Student: This site on the target, an acyltransferase from bacteria, mixes aromatic and aliphatic side chains with charged ones, across strands and loops. How can a nanobody cover the greasy parts while satisfying the polar groups beside them?

The target sequence is: THGIYYQANGRLSIGKGTYIAPNVGLITENHDVSEPNKRAGAKDVIIGEKCWIGMNSVILPGVTLGDHTVVGAGAIVTKSFLEGYCVIAGNPAKKIKEIEK

The starting nanobody is: QVQLVESGGGLVQPGGSLRLSCAASGIFFFIYDKGWYRQAPGKQRELVARSDSSGTTTYADSVKGRFTISRDNDKSTVYLQMNSLKPEDTAVYYCNINLNDEYIGMEEESWGQGTQVTVSS

Predicted starting complex, target first:
């Protein structure tokens, strides 16, 4: 996908079949050196299978999105949506509808 | 570009059953609204059954209780089970998919080429 902004301070996992539109920010963070006991992975971004990540959206550190999550254009995703099968949108992103399995 | 391939039409006697299938390719099938429409000679195309991405279904009054729309997201296929068929159901049946969602920011609609259903003695 063209125009993806990726800041790889932590780990990024993107499931099979997921589409990422242009100008998406995927923001990860490693261990905070000011908190040395914090485990690696606390600021990872994990995106499930067959998700749709809309144009100009931003996924913040520590967010996990379940399979079949649709992130609306321009959304700022500040928390996880573990069950998937939903459309989330807005800033901060909220679930706006369910998708039937 | 989305491609839709319909199948399952044919000739059947009144009271019989048919199952129409519509296989979609090239899309994220699960986010689309899916539907079946029909057009009899000399008439305008009319809605038969529709299912949105949340699973909510709508049926024309003339087919309620006899027709059932369903889907298989893994096979990207939408179905129309037609029971208790009547001569009035004779038409070309068209598969339709539609995405018009302000949050996704996309508009897309596509139609199949149609499959003939003929209900005759």
């Amino acid at each position: 996908t063209h125009g993806i902004y990726y800041q790889a301070n932590g780990r990024l996992s993107i499931g099979k079949g997921t589409y990422i539109a242009p100008n998406v920010g995927l923001i990860t963070e490693n261990h905070d050196v000011s908190e040395p006991n914090k485990r690696a992975g606390a600021k990872d971004v994990i995106i499930g299978e067959k998700c749709w990540i809309g144009m100009n959206s931003v996924i913040l550190p520590g967010v996990t999105l379940g399979d079949h999550t649709v992130v609306g254009a321009g959304a700022i995703v500040t928390k996880s949506f573990l069950e998937g099968y939903c459309v989330i949108a807005g800033n901060p992103a909220k679930k706006i509808k369910e998708i039937e399995k | 570009q989305v491609q839709l391939v319909e199948s399952g039409g044919g000739l059947v006697q009144p009271g019989g059953s048919l199952r129409l299938s519509c296989a979609a390719s090239g899309i994220f099938f699960f986010i689309y609204d899916k539907g079946w429409y029909r057009q009899a000679p000399g008439k305008q195309r009319e809605l038969v059954a529709r299912s949105d991405s949340s699973g909510t279904t709508t049926y024309a009054d003339s087919v309620k209780g006899r027709f059932t729309i369903s889907r298989d997201n893994d096979k990207s296929t939408v179905y129309l089970q037609m029971n208790s068929l009547k001569p009035e159901d004779t038409a070309v049946y068209y598969c339709n998919i539609n995405l018009n969602d302000e949050y996704i920011g996309m508009e897309e609609e596509s139609w199949g080429q149609g499959t003939q259903v003929t209900v005759s003695s």

Tutor: That is the problem each edit faces. The structures and binding effects we discuss all come from computation, not measurement. Numbering runs sequentially along each chain, without an antibody scheme. Each variant is built on, and compared with, the best design so far, the incumbent.

Student: Begin with arginine in place of the binder's Glu107, a CDR3 residue with no stable target contact. How would you describe the impact on binding?

Tutor: Negligible, most likely. Arginine finds no lasting partner either, so the charge reversal probably lies too far from the target to matter. Glu107 stays.

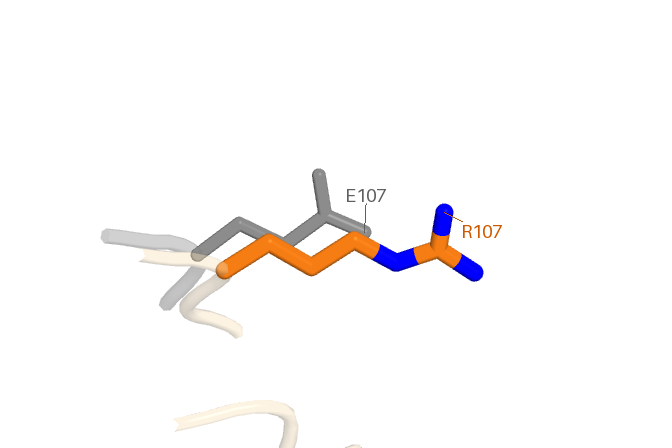
Arginine in place of Glu107, with the old side chain gray and the new one orange; target residues, blue in these close-ups, are too distant to appear. Only one of the repeated predictions is pictured each time, with dashes for its possible hydrogen bonds; only those that persist from model to model count as bonds in the text.

Student: Judge histidine in place of the binder's Asn98, also in CDR3 and also without a stable contact. Does binding drop?

Tutor: No, it is predicted to hold steady. Histidine stays off the target too. Elsewhere, binder Phe30 and Ile31 gain packing while binder Ser53 loses its hydrogen bond to target Lys97, with no evident net benefit. Asn98 stays.

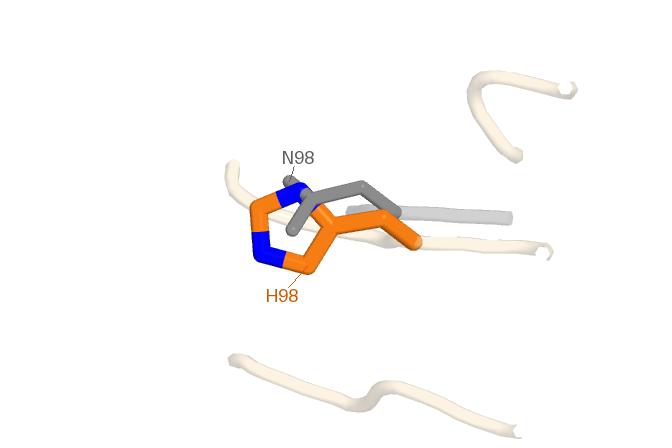
Histidine in place of Asn98, with no target residue near enough to show.

Student: In CDR2, the backbone of Gly55 hydrogen-bonds to target Glu100. Compare tyrosine in place of Gly55 with the incumbent: which binds more tightly?

Tutor: The incumbent, by a wide predicted margin. The variant has no reliable binding pose. A large ring may not fit here, or the loop may need glycine's backbone freedom.

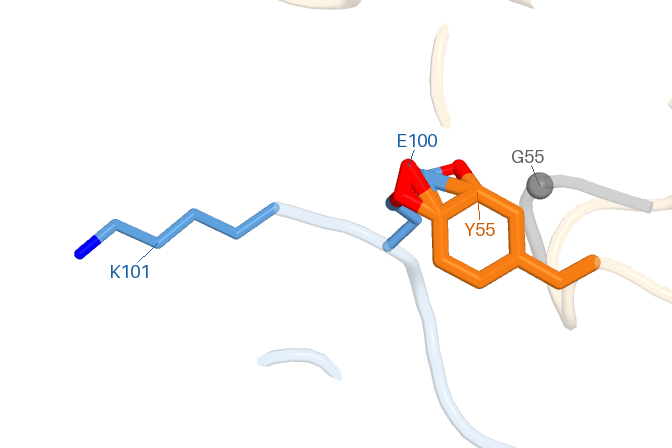
Tyrosine in place of Gly55, near target Glu100 and Lys101.

Student: Ile31 in CDR1 only grazes target Val70. Does the nanobody bind better with tyrosine in place of Ile31?

Tutor: Yes, better in the model. Tyrosine reaches target Trp52, Val70, Val87, Lys97 and Ile99. The ring seems to fill a largely hydrophobic patch that isoleucine leaves open, outweighing the loss of the hydrogen bond and salt bridge from binder Ser53 and Asp101 to target Lys97. This becomes the incumbent.

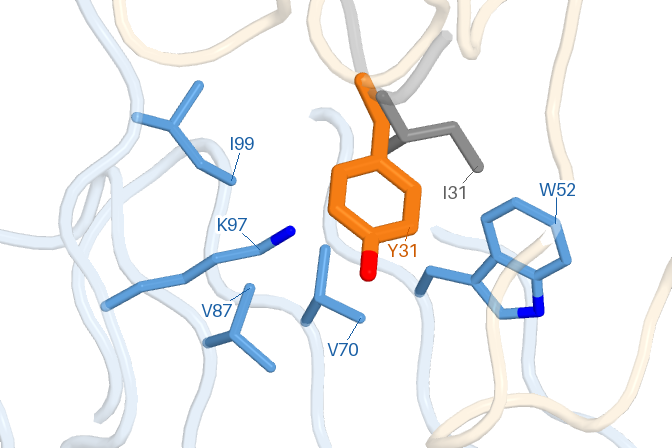
Tyrosine in place of Ile31, among target Trp52, Val70, Val87, Lys97 and Ile99.

Student: Ser53 in CDR2 makes a backbone-to-backbone hydrogen bond with target Glu100. What is the impact of glycine in place of Ser53?

Tutor: Negative, most likely. That bond survives, but binder Gly55 loses its own bond to Glu100, and some packing elsewhere goes. Glycine may leave the loop too flexible. Ser53 stays.

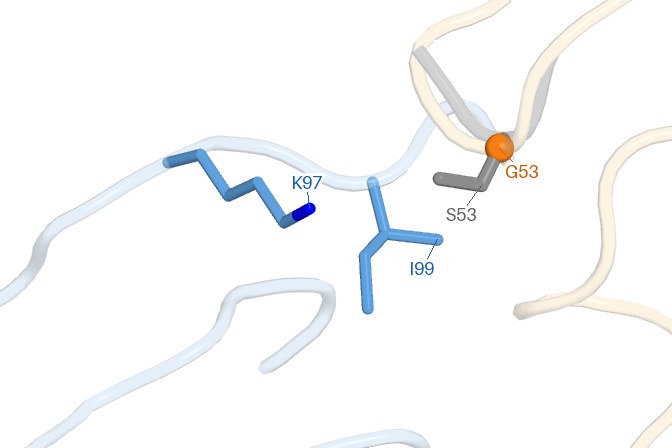
Glycine in place of Ser53, beside target Lys97 and Ile99.

Student: Now combine glycine in place of Ser53, threonine in place of Ser54 and asparagine in place of Met106. Besides Ser53's backbone bond, Ser54 brushes target Glu98 and Glu100, and Met106 in CDR3 rests on target Trp52. Does binding drop?

Tutor: Yes, it is expected to drop. Thr54 packs against target Lys97 and takes over the backbone bond to Glu100, while Gly53 merely skims target Ile99 and Asn106 loses hold of Trp52. The glycine is unfavorable alone, but the other edits' shares are unclear. None is kept.

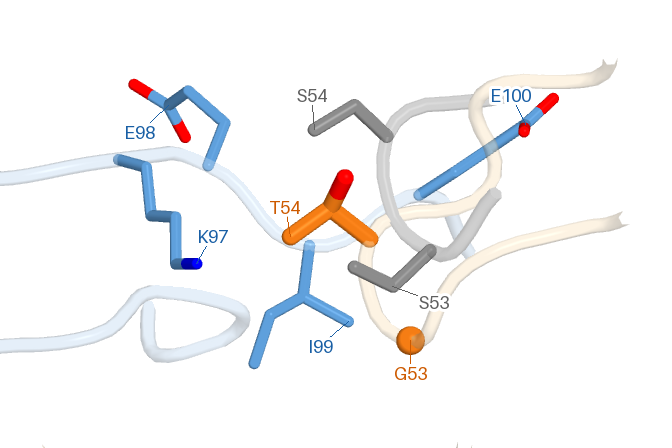
Threonine in place of Ser54 and glycine in place of Ser53, along target Lys97 to Glu100.

Student: Phe30 in CDR1 lies against target His68, Val70 and Ile99. Which binds more tightly, the incumbent or a variant with isoleucine in place of Phe30?

Tutor: The incumbent does, according to the prediction. Isoleucine keeps His68 and Ile99 and picks up target Tyr85, but lets go of Val70. A broad, flat ring probably spans this surface better than a branched chain.

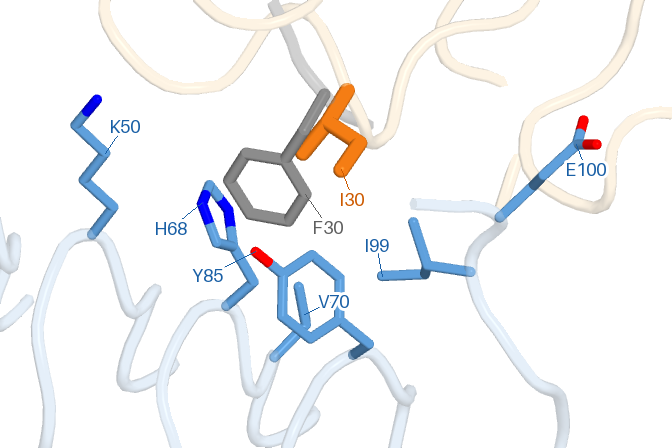
Isoleucine in place of Phe30, near target His68, Val70, Tyr85 and Ile99.

Student: Take lysine in place of Phe28, aspartate in place of Phe30 and isoleucine in place of Ser54. Phe28 in CDR1 contacts target Tyr19 and Trp52, while Phe30 and Ser54 sit as before. Is binding better?

Tutor: No, it is predicted to be far worse, with no dependable pose. Putting two charges against mostly nonpolar surface is a plausible cause, since burying them costs hydration, though no single edit can be blamed. The incumbent stands.

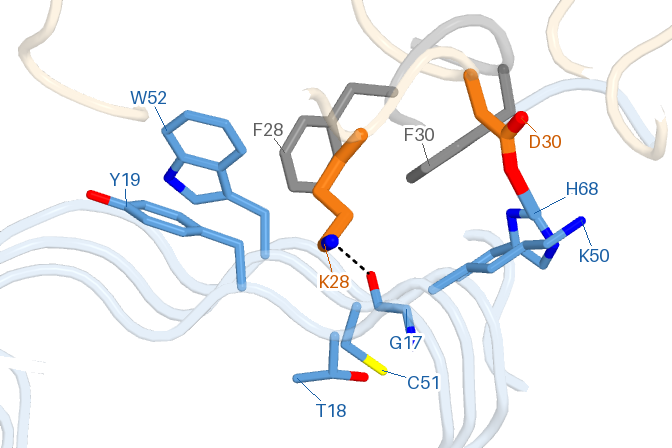
Lysine in place of Phe28 and aspartate in place of Phe30, near target Tyr19, Lys50, Trp52 and His68.

Student: How would you describe the impact of asparagine in place of Ser53, the residue bonded through its backbone to target Glu100?

Tutor: Positive, most likely. Asparagine preserves that bond and adds one to target Lys97, although binder Gly55 loses its bond to Glu100. The longer polar side chain appears to suit this charged stretch. Asn53 is carried forward.

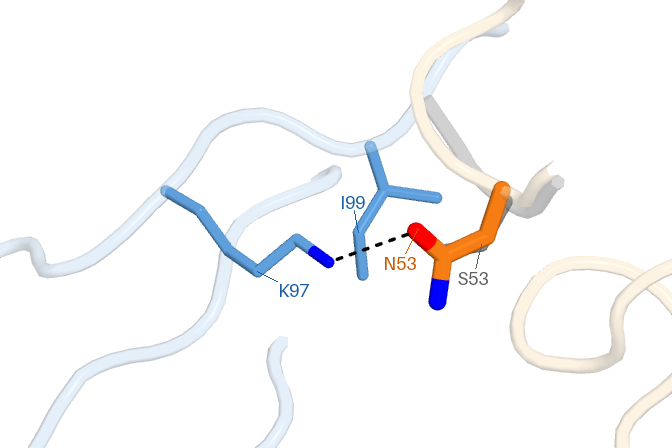
Asparagine in place of Ser53, beside target Lys97 and Ile99.

Student: Binder Tyr31 now covers target Trp52, Val70, Val87 and Ile99. Judge isoleucine in place of Tyr31, a reversion: does binding drop?

Tutor: Yes, the modelled drop is steep. Isoleucine holds only Trp52. Salt bridges return, from binder Arg71 to target Glu100 and from binder Asp101 to target Lys97, yet apparently cannot replace the ring's packing. Tyr31 stays.

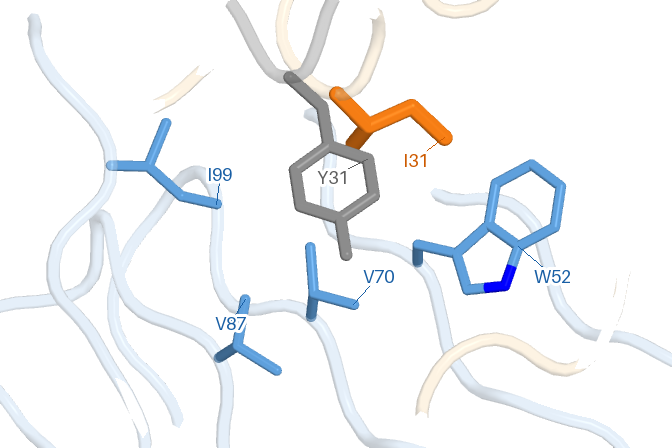
Isoleucine in place of Tyr31, facing target Trp52, Val70, Val87 and Ile99.

Student: Compare valine in place of Met106, which leans on target Trp52, with the incumbent. Which binds more tightly?

Tutor: Neither; they look equivalent in the model. Valine still meets Trp52, suggesting that a shorter hydrophobic side chain suffices. Met106 is retained.

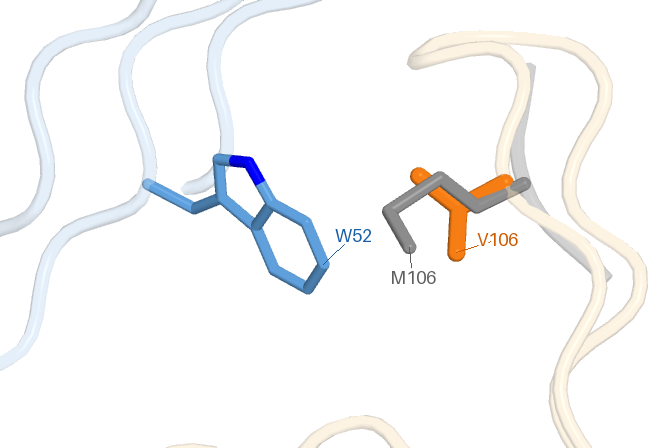
Valine in place of Met106, next to target Trp52.

Student: Tyr103 in CDR3 makes a backbone-to-backbone hydrogen bond with target Ala73 and packs against target Val87, Ala89 and Ile96. Is binding better with lysine in place of Tyr103?

Tutor: No, the prediction is much worse, and no convincing pose emerges. Lysine could in principle make the same backbone bond, so the likelier trouble is trading a ring for a flexible, charged chain among nonpolar neighbors. Tyr103 stays.

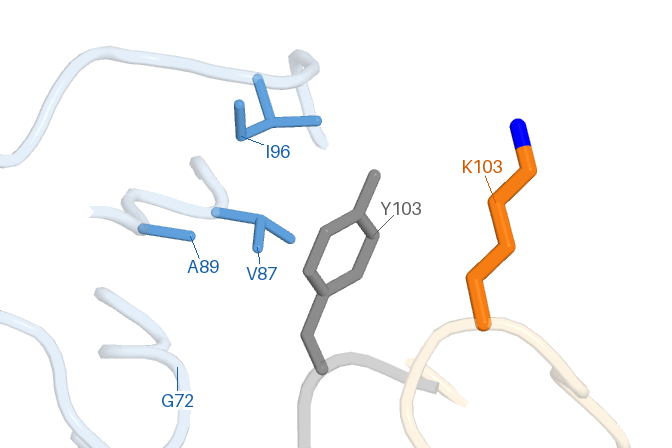
Lysine in place of Tyr103, overlaid on the earlier design's pose near target Gly72, Val87, Ala89 and Ile96.

Student: Binder Ser54 now hydrogen-bonds to the backbone of target Glu98. What is the impact of isoleucine in place of Ser54, on its own?

Tutor: Negative, most likely. Isoleucine only brushes target Lys97, Glu98 and Glu100, and binder Asn53 loses its bond to Lys97. In this design, the edit seems to give up two polar links for little packing. It is not kept.

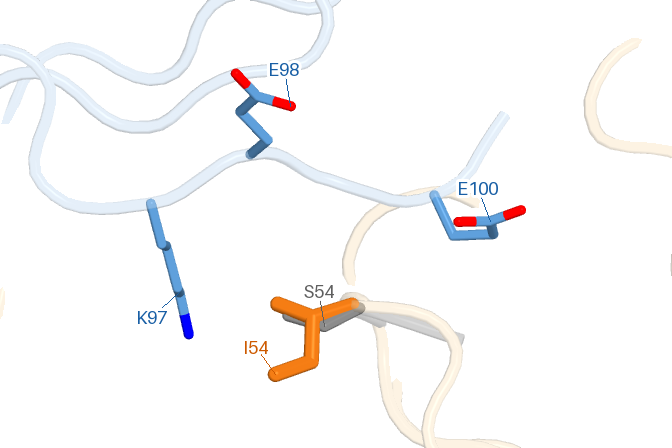
Isoleucine in place of Ser54, near target Lys97, Glu98 and Glu100.

Student: Binder Phe28 currently touches target Tyr19, Lys50 and Trp52. Judge valine in place of Phe28: does binding drop?

Tutor: No, predicted binding climbs. Valine keeps only Trp52, but binder Phe30 gains target Tyr85, binder Tyr32 gains Trp52, and binder Asn53 gains target Ile99. Ser54's bond and Tyr103's contact with target Ala89 are lost. Perhaps the smaller residue lets its neighbors settle more snugly. This is the new incumbent.

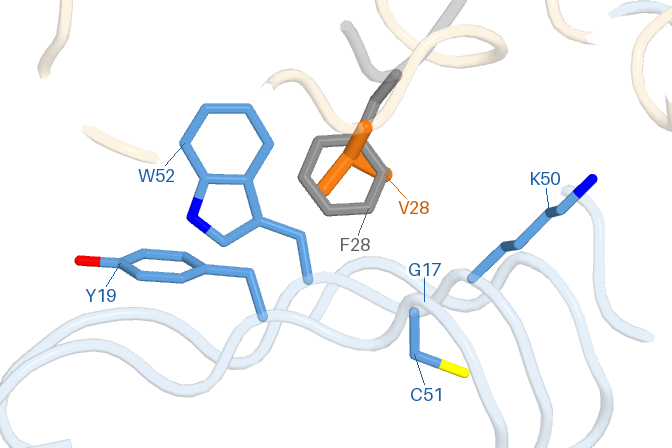
Valine in place of Phe28, near target Tyr19, Lys50 and Trp52.

Student: Consider isoleucine in place of Ser54, valine in place of Ile104 and leucine in place of Gly105. Ser54 now just skims target Lys97, Glu98 and Glu100. In CDR3, Ile104 contacts target Trp52 and Val70, and Gly105 has no stable partner. Which binds more tightly, variant or incumbent?

Tutor: The variant, as computed. Leu105 adds packing on target Ala73, Val104 retains Trp52 but not Val70, and Ile54 remains peripheral. Binder Asn53 loses its bond to Lys97. Leucine's contact may help, and Ser54 has no hydrogen bond left to sacrifice, but the credit cannot be divided. All three edits are carried forward.

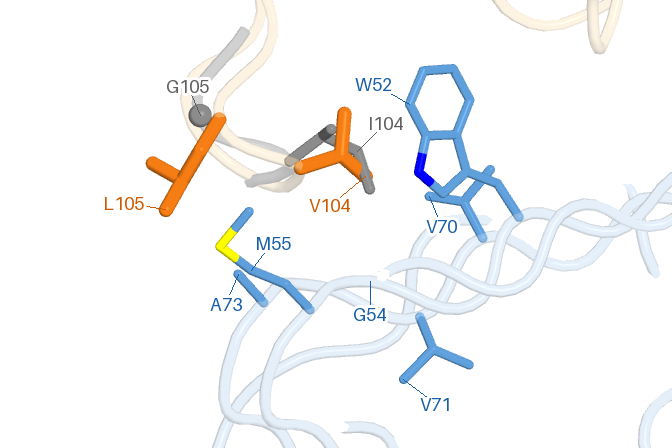
Valine in place of Ile104 and leucine in place of Gly105, near target Trp52, Val70 and Ala73.

Student: Binder Tyr103 still bonds to target Ala73 and lies on target Val87 and Ile96. Is binding better with aspartate in place of Tyr103?

Tutor: No, far worse in the prediction, without a trustworthy pose. Both charges fare badly here, which suggests that this spot favors a large, uncharged side chain. The tyrosine remains.

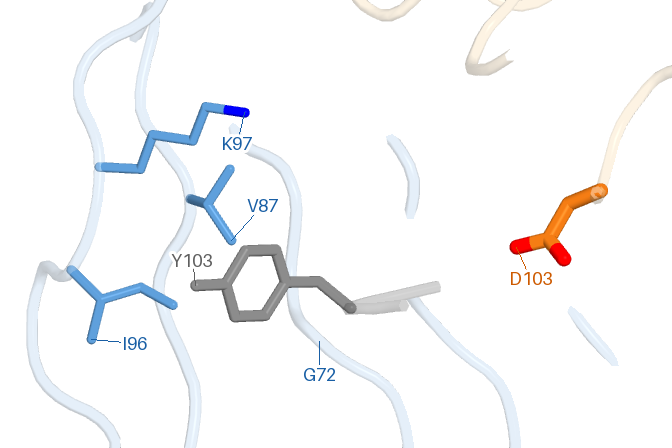
Aspartate in place of Tyr103, overlaid on the earlier design's pose near target Gly72, Val87, Ile96 and Lys97.

Student: Binder Asn53 packs against target Ile99 and keeps its backbone bond with target Glu100. How would you describe the impact of leucine in place of Asn53?

Tutor: Strongly negative, most likely. Leucine makes both of those contacts, so they do not explain the result. Taken with serine and glycine, it hints that this position prefers a compact polar side chain. Asn53 stays.

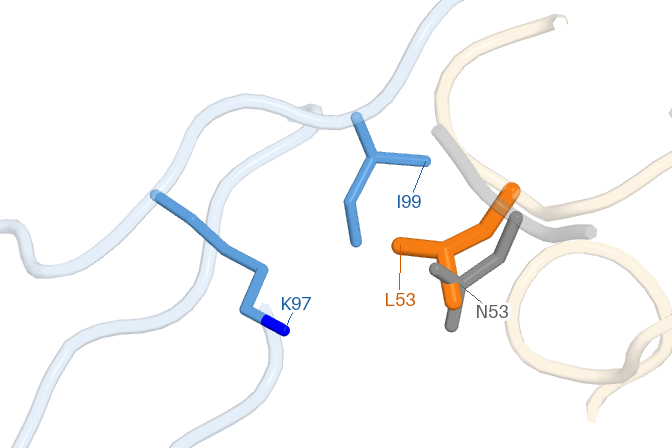
Leucine in place of Asn53, beside target Lys97 and Ile99.

Student: Judge glutamate in place of Gly55, threonine in place of Leu99 and alanine in place of Val104. Gly55 grazes target Glu100, while Leu99 and Val104 in CDR3 both press on target Trp52. Does binding drop?

Tutor: Yes, it is predicted to fall sharply, leaving no credible pose. Glutamate could crowd the loop or repel Glu100, and the smaller CDR3 residues could uncover Trp52. These effects cannot be separated, and none of the edits is kept.

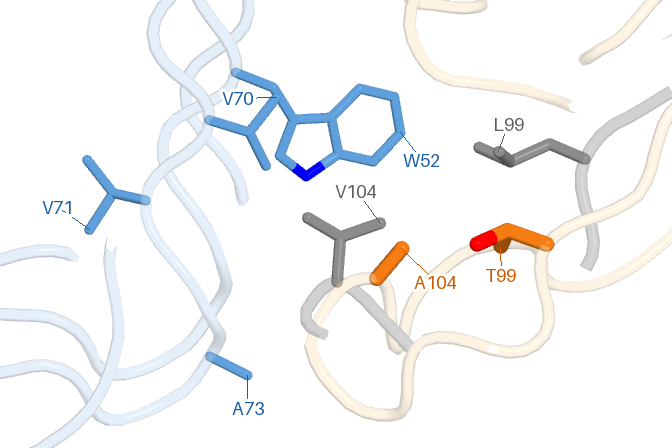
Alanine in place of Val104 and threonine in place of Leu99, near target Trp52, Val70, Val71 and Ala73.

Student: Which design comes out best overall?

Tutor: The one carrying Val28, Tyr31, Asn53, Ile54, Val104 and Leu105. Its predicted binding is far better than the starting nanobody's, and its interface is modelled with confidence.

Its sequence is: QVQLVESGGGLVQPGGSLRLSCAASGIVFFYYDKGWYRQAPGKQRELVARSDNIGTTTYADSVKGRFTISRDNDKSTVYLQMNSLKPEDTAVYYCNINLNDEYVLMEEESWGQGTQVTVSS

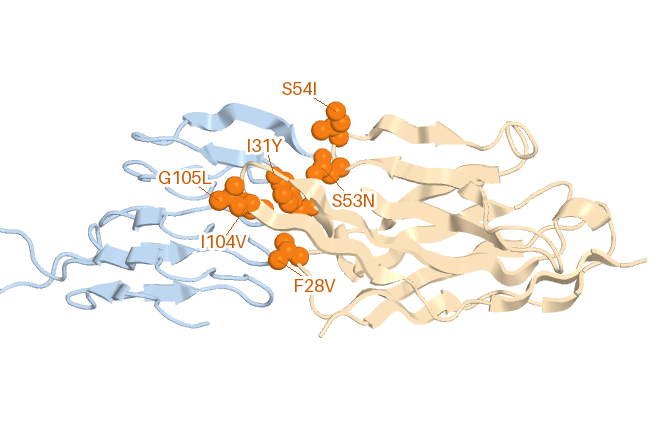
The final complex, with the target pale blue, the binder pale orange and side chains that differ from the start shown as orange spheres.

Student: What does this target want from a binder?

Tutor: The predictions favor broad hydrophobic coverage organized around three binder rings. Tyr31 spans target Trp52, Val70, Val87 and Ile99. Phe30 covers target His68, Val70, Tyr85 and Ile99. Tyr103 lies on target Val87 and Ile96 while bonding to the backbone of Ala73.

Target Trp52 is also surrounded by binder Val28, Tyr32, Leu99, Val104 and Met106. Bigger is not always better there: valine is favored over phenylalanine at 28 and matches methionine at 106. Binder Leu105 extends the coverage to target Ala73.

At the polar edge, the models favor asparagine at binder position 53, backbone-bonded to target Glu100, and glycine at 55. Framework residues add hydrogen bonds, Arg71 to the backbone of target Glu100, and Asn73 and Asp74 through their backbones to target Lys50.

The predictions argue against isoleucine at binder positions 30 and 31, either charge at 103, glycine or leucine at 53, and bulk at 55. They also discourage giving up aromatic packing for salt bridges.